A phenylalanine on a strand, with a proline and a histidine in the loop just before it, marked the binding site on this GNAT family acetyltransferase from Halobacteria. All structures and binding effects described here were computed by a model, not measured in experiments.

The target sequence was: MTLENTERHDGTTTATTEDGETVYLNLEETKSGTEHPFFVTYSDEAEENRYGYYCSNCGSLKTTRDAQDHIECTECGNVHTPKSAESYDDSYL

The starting minibinder, 67 residues long, was: SFNFLAVVIREVKTMSKEELREFIKITEEMLEEMERQGADSEEDRKIRRQLMLALLLAEYRLKKKEQ

The predicted pose of the binder on its target:
Amino acid sequence: MTLENTERHDGTTTATTEDGETVYLNLEETKSGTEHPFFVTYSDEAEENRYGYYCSNCGSLKTTRDAQDHIECTECGNVHTPKSAESYDDSYL
Amino acid sequence: SFNFLAVVIREVKTMSKEELREFIKITEEMLEEMERQGADSEEDRKIRRQLMLALLLAEYRLKKKEQ
């Protein structure tokens, strides 16, 4: 289920989970996506507790992150490939 | 497909206050036009989301520059 309840409120951007919980988007913490960027989200306004990611392509908070720090939106298939996976570079050979 | 928000994320980092104010104005006008047209398809909702996020990001950057 896609959540689209982002609100413009004094520079604070929030979204609501399917369970009715408020998450906070940090608009400066982004990850590239194959479609559109992901934004880092927190469960608290002070941004002390990471929640996950917001997919800007479809507005979903449903993402997975694997052991290689790939991020995928399970609703639309938007994907982030981390640069650390690219820092091991065979092109020197 | 055009990755508008990725471009905005990169470009707002170097915009002046005046450029940010103009970008905000233009973006608000686009959102208002979408509302007047009753733009409500799935594709329209995706576009509106991108414009809303671009607007929020630009307003955040402008607020930082004014501090």

Binder helix 1 rested L5 and I9 against that phenylalanine, target F39, while helix 3 supplied most of the other contacts. Each variant was made from, and compared with, the working design, meaning the best so far. Swaps always refer to binder residues.

R49H sharply reduced predicted binding. On helix 3, the arginine had lain against target S56, C58 and G59 and hydrogen-bonded to the backbone of N57 and C58. The variant could not be placed reliably, perhaps because histidine lacked arginine's reach and array of hydrogen-bond donors.

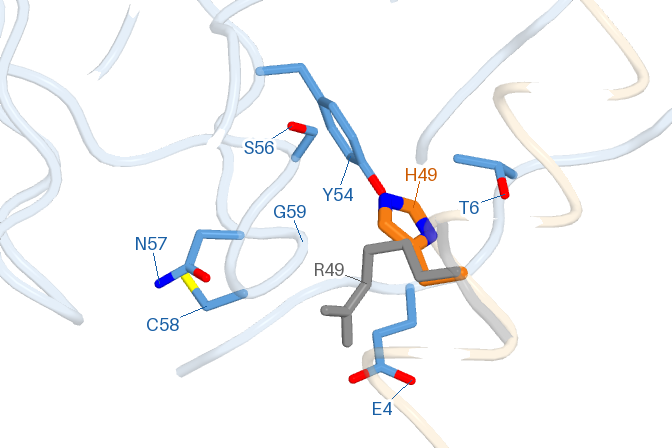
R49H laid onto the earlier pose, with the old side chain gray, the new one orange, and target residues including S56, N57, C58 and G59 blue. Only one of the repeated predictions is pictured each time, with dashes for its possible hydrogen bonds; only those that persist from model to model count as bonds in the text.

I26E left predicted binding essentially unchanged. Neither side chain at this helix 2 position made lasting contact with the target. Binder N3 lost its packing against target H36 at no evident cost, and the swap was not kept.

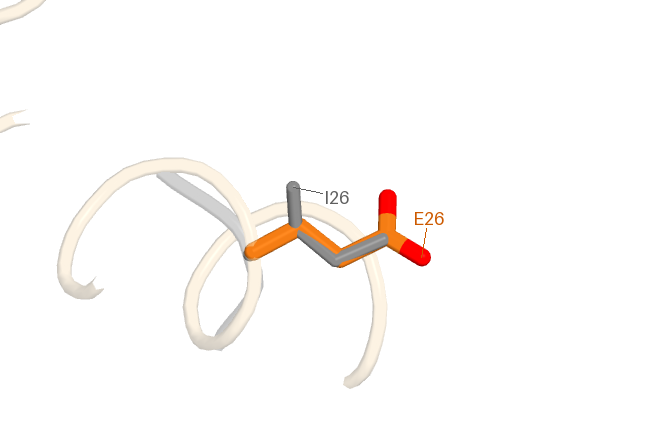
I26E, with no target residue close enough to draw.

With K63R, predicted binding stayed about level. Lysine had only grazed target D10, whereas arginine settled against it. The closer contact brought no clear benefit, so lysine remained.

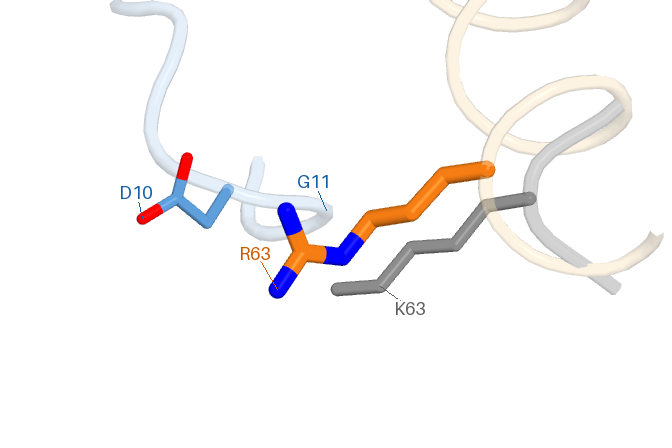
K63R beside target D10 and G11.

I9M reduced predicted binding. Isoleucine had fitted against target T30, P37 and F39. Methionine kept T30 and F39 but lost P37, and binder N3 stopped packing against target H36. A branched side chain may have filled this patch better than a flexible, unbranched one.

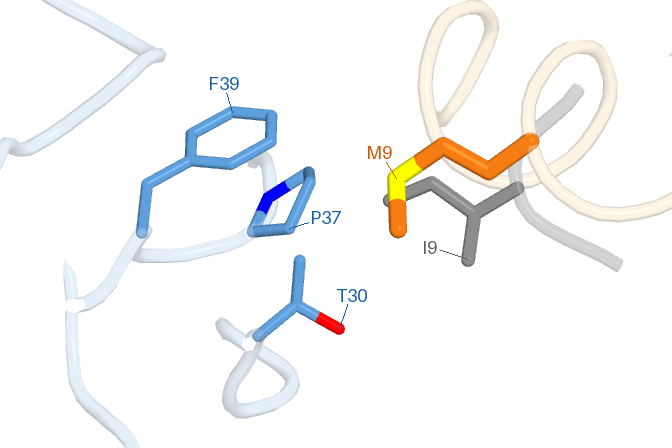
I9M with target T30, P37 and F39.

Predicted binding fell with A6I+L53Y+L56T. The binder adopted a different pose, in which position 6 brushed target C58 and G59 instead of P37. Binder L53 had contacted target Y54 and S56, whereas tyrosine met L27, F39 and Y54 and hydrogen-bonded to Y54. Position 56 moved from target T13 to F39. The new contacts apparently did not compensate for the old arrangement, though no single swap could be blamed.

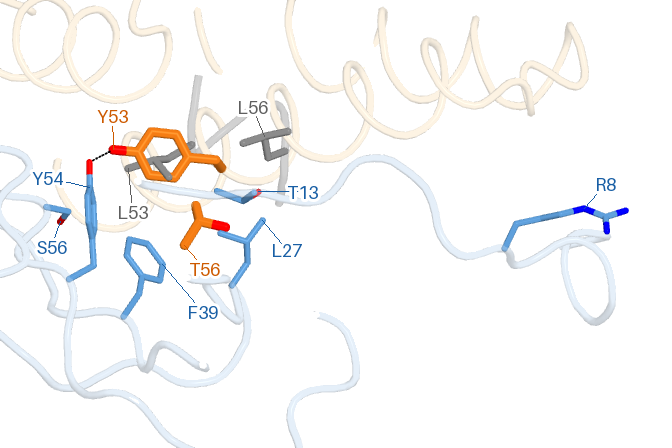
L53Y and L56T among target T13, L27, F39, Y54 and S56.

F2H+N3Y+L57F also reduced predicted binding. Binder N3 had hydrogen-bonded to target H36 and the backbone of E35, but tyrosine merely skimmed E35. Position 2 stayed peripheral, and phenylalanine at 57 hardly reached target L27, where leucine had packed. The pose shifted and binder I9 left target T30, so several losses could have contributed.

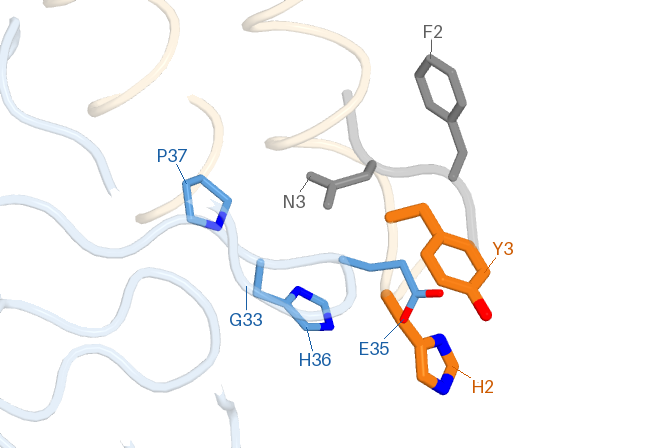
N3Y and F2H near target E35, H36 and P37.

R61K made no appreciable difference to predicted binding. Lysine preserved the salt bridge to target E28 and added packing there, while binder K64 lost its own bridge to that glutamate. Gain and loss may have cancelled, and arginine was retained.

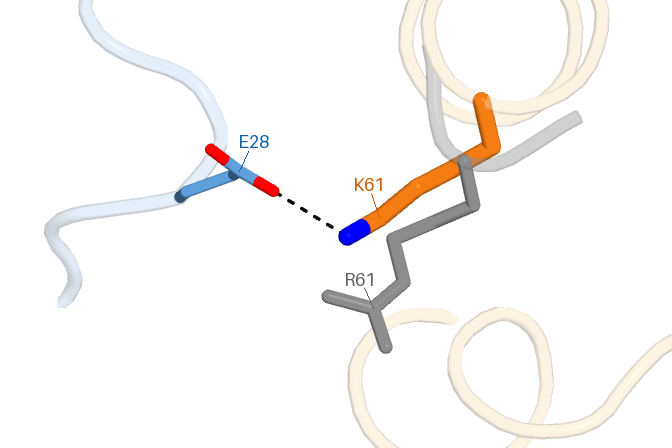
R61K beside target E28.

L5M greatly reduced predicted binding. Leucine had nestled against target P37 and F39, and with methionine no dependable pose emerged. Since both are hydrophobic, the result suggested that leucine's branched shape mattered against these rings.

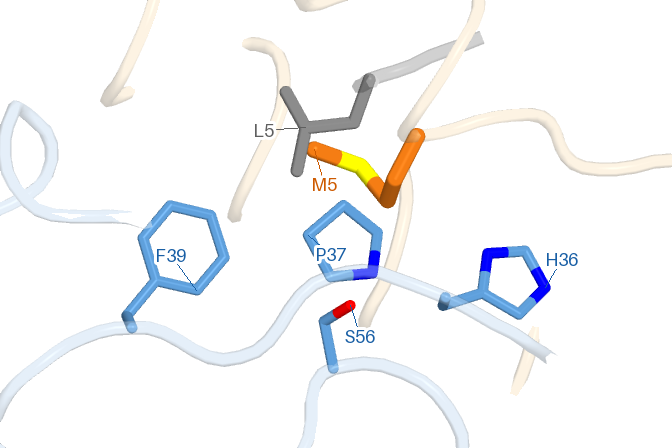
L5M with target H36, P37, F39 and S56.

F23M improved predicted binding and became part of the working design. Neither residue at this helix 2 position touched the target consistently, so the contacts did not explain the gain. An effect on the binder's own packing was one possibility.

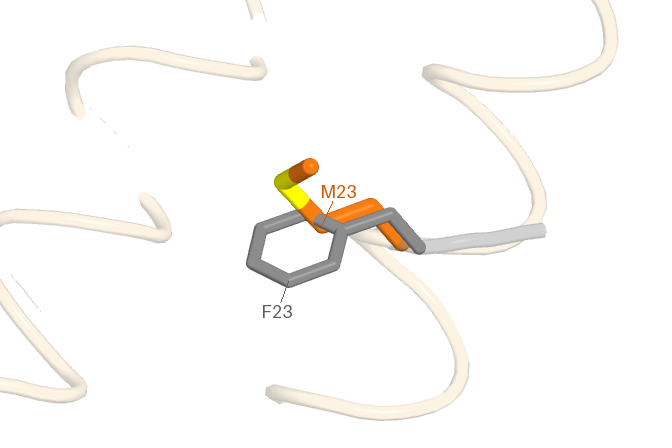
F23M, with no target residue within drawing distance.

K46T+L55E+R61Y lowered predicted binding. Position 46 lost its faint contact with target H36 and N57, while the new glutamate at 55 formed a salt bridge with target R8, which leucine had only grazed. In a different pose, position 61 gave up its bridge to target E28 to pack and hydrogen-bond with H36. An attractive new charge pair thus did not guarantee a better interface overall.

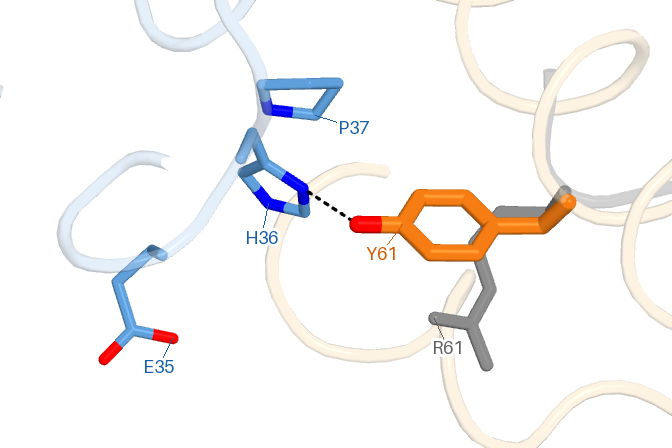
R61Y near target E35, H36 and P37, with the old binder laid onto the new pose.

Predicted binding was reduced by E11A. Neither glutamate nor alanine at this helix 1 position engaged the target steadily, although binder R49 lost its packing against target S56. The effect was presumably indirect, and the contacts left its cause unclear.

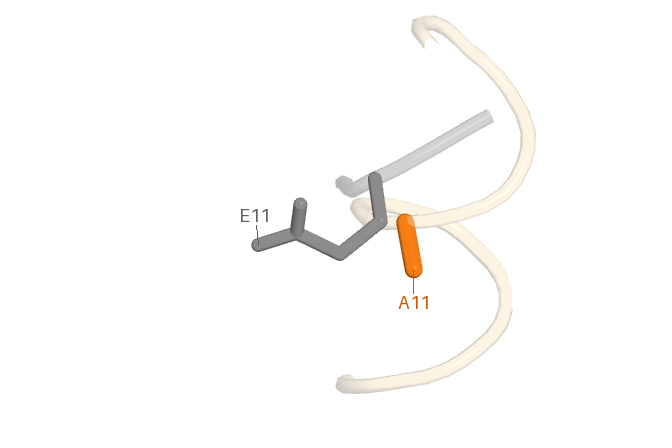
E11A, with no target residue near enough to show.

M52V improved predicted binding and was carried forward alongside F23M. Methionine had lightly touched target R8, and valine made no persistent target contact. A smaller side chain might have let helix 3 settle better, but the contacts offered no direct explanation.

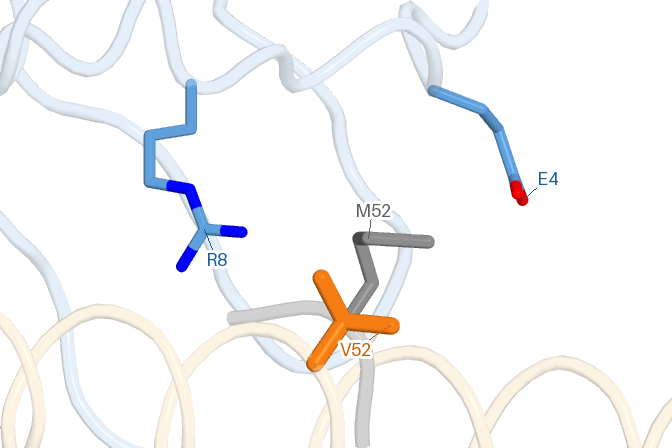
M52V with target E4 and R8.

With I9M+R10Y+L56D, predicted binding dropped steeply. Methionine at 9 again covered only part of isoleucine's patch, this time losing target F39, and position 10 had no stable target contact before or after. Aspartate at 56 kept leucine's contact with target R8 and added a salt bridge. I9M had been unfavorable alone, but its share of this larger loss could not be separated out.

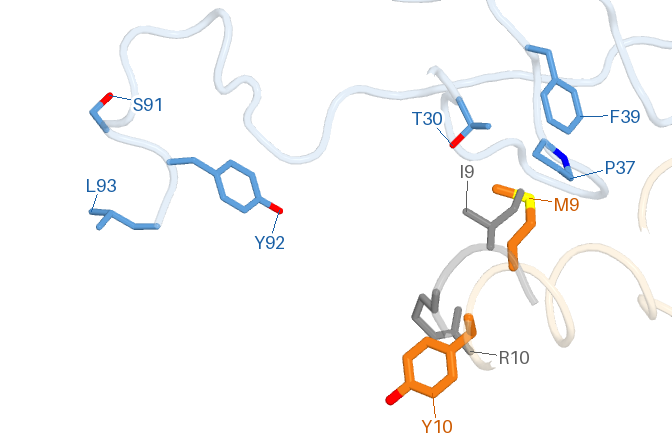
I9M and R10Y with target T30, P37, F39, S91, Y92 and L93.

E18R+L57V+Y60H improved predicted binding, and all three swaps entered the working design. Position 18 remained without steady target contact. Valine at 57 kept target L27 and added F39, while histidine at 60 preserved tyrosine's packing and hydrogen bond with target E28 and also reached L27. Elsewhere, binder N3 packed against target H36 and binder K64 against target E28, although binder R61 lost its salt bridge. The smaller side chains may have allowed a closer fit, but the credit belonged to the set.

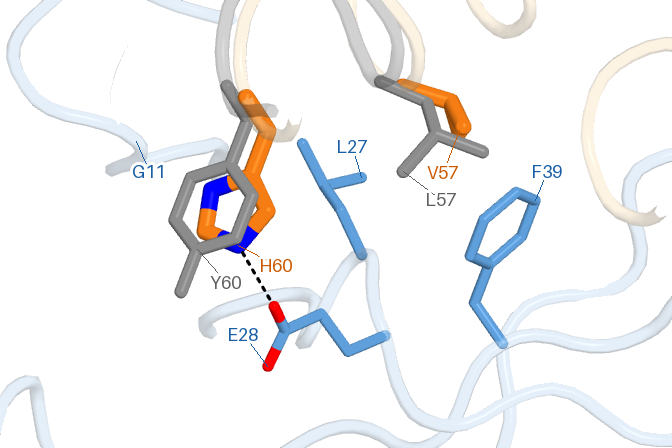
Y60H and L57V with target G11, L27, E28 and F39.

R49E+V57Y+K63I severely reduced predicted binding. No convincing pose remained, so only the old contacts offered clues. Glutamate could not donate arginine's hydrogen bonds to the backbone of target N57 and C58, tyrosine may have crowded valine's place against L27 and F39, and isoleucine could not replace the salt bridge that lysine by then made with target D10.

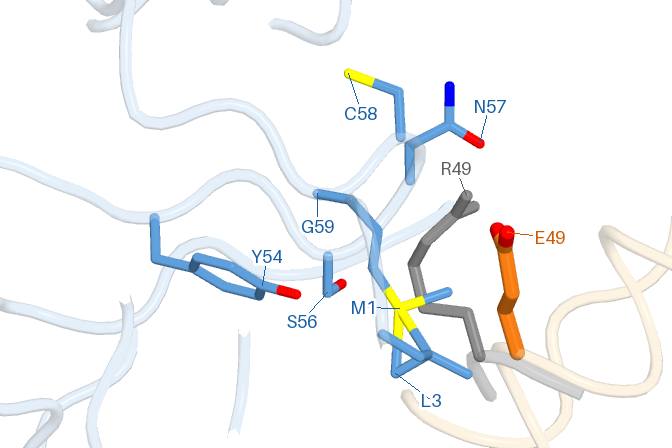
R49E with target Y54, S56, N57, C58 and G59.

A large reduction in predicted binding followed L5K+E28R+L53F. This variant also lacked a trustworthy pose. Lysine introduced a charge where leucine had covered target P37 and F39, and phenylalanine added bulk where binder L53 had fitted among target L3, F39, Y54 and S56. The binder's own E28 had only brushed target R8, making the leucine swaps the likelier causes, though neither was tested alone.

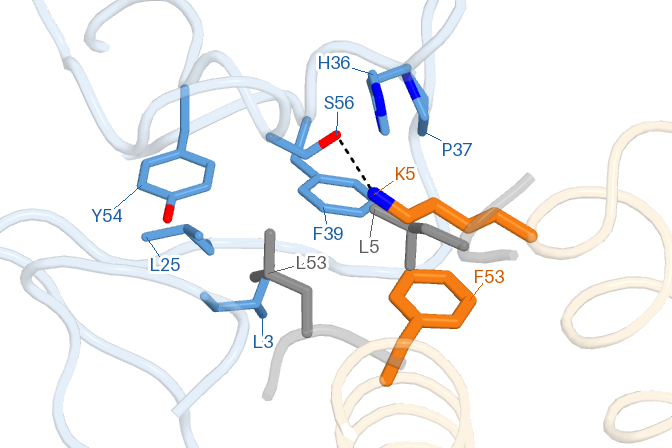
L53F and L5K among target L3, P37, F39, Y54 and S56.

The best design overall carried E18R+F23M+M52V+L57V+Y60H. Its predicted binding was greatly improved over the start, and its interface was modelled with confidence.

Its sequence was: SFNFLAVVIREVKTMSKRELREMIKITEEMLEEMERQGADSEEDRKIRRQLVLALLVAEHRLKKKEQ

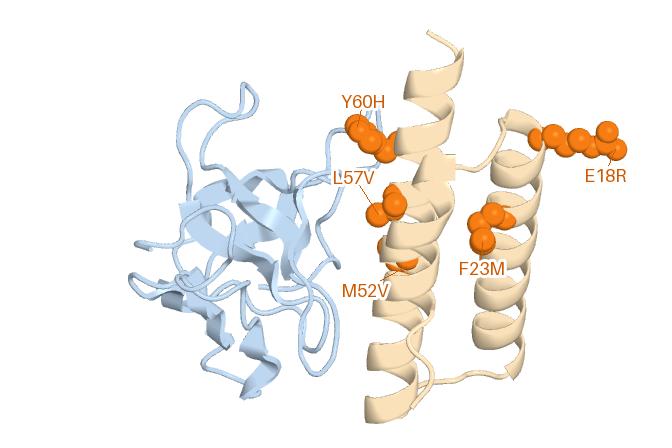
The final complex, with the target pale blue, the binder pale orange and side chains that differ from the start as orange spheres.

For this target, the predictions favored branched aliphatic side chains around target F39: binder L5 and I9 toward target P37, binder L53 toward target Y54, and binder V57 toward target L27. Around that hydrophobic center they favored hydrogen bonding, notably from arginine at 49 to the backbone of target N57 and C58, with binder N3 and Q50 engaging target H36 and binder H60 engaging target E28. Complementary charges completed the modelled interface, pairing binder E59, K63 and K64 with target R8, D10 and E28, respectively. Away from steady contact, binder E11, M23 and V52 were preferred for unresolved reasons.

The predictions argued against methionine at 5 or 9 and against giving up arginine at 49. Less certainly, because those swaps came in combinations, they disfavored aromatic rings at 3, 53, 57 or 61, a charge at 5, and small polar residues at 56. Variants that gained a salt bridge while disturbing established contacts were predicted to bind less well.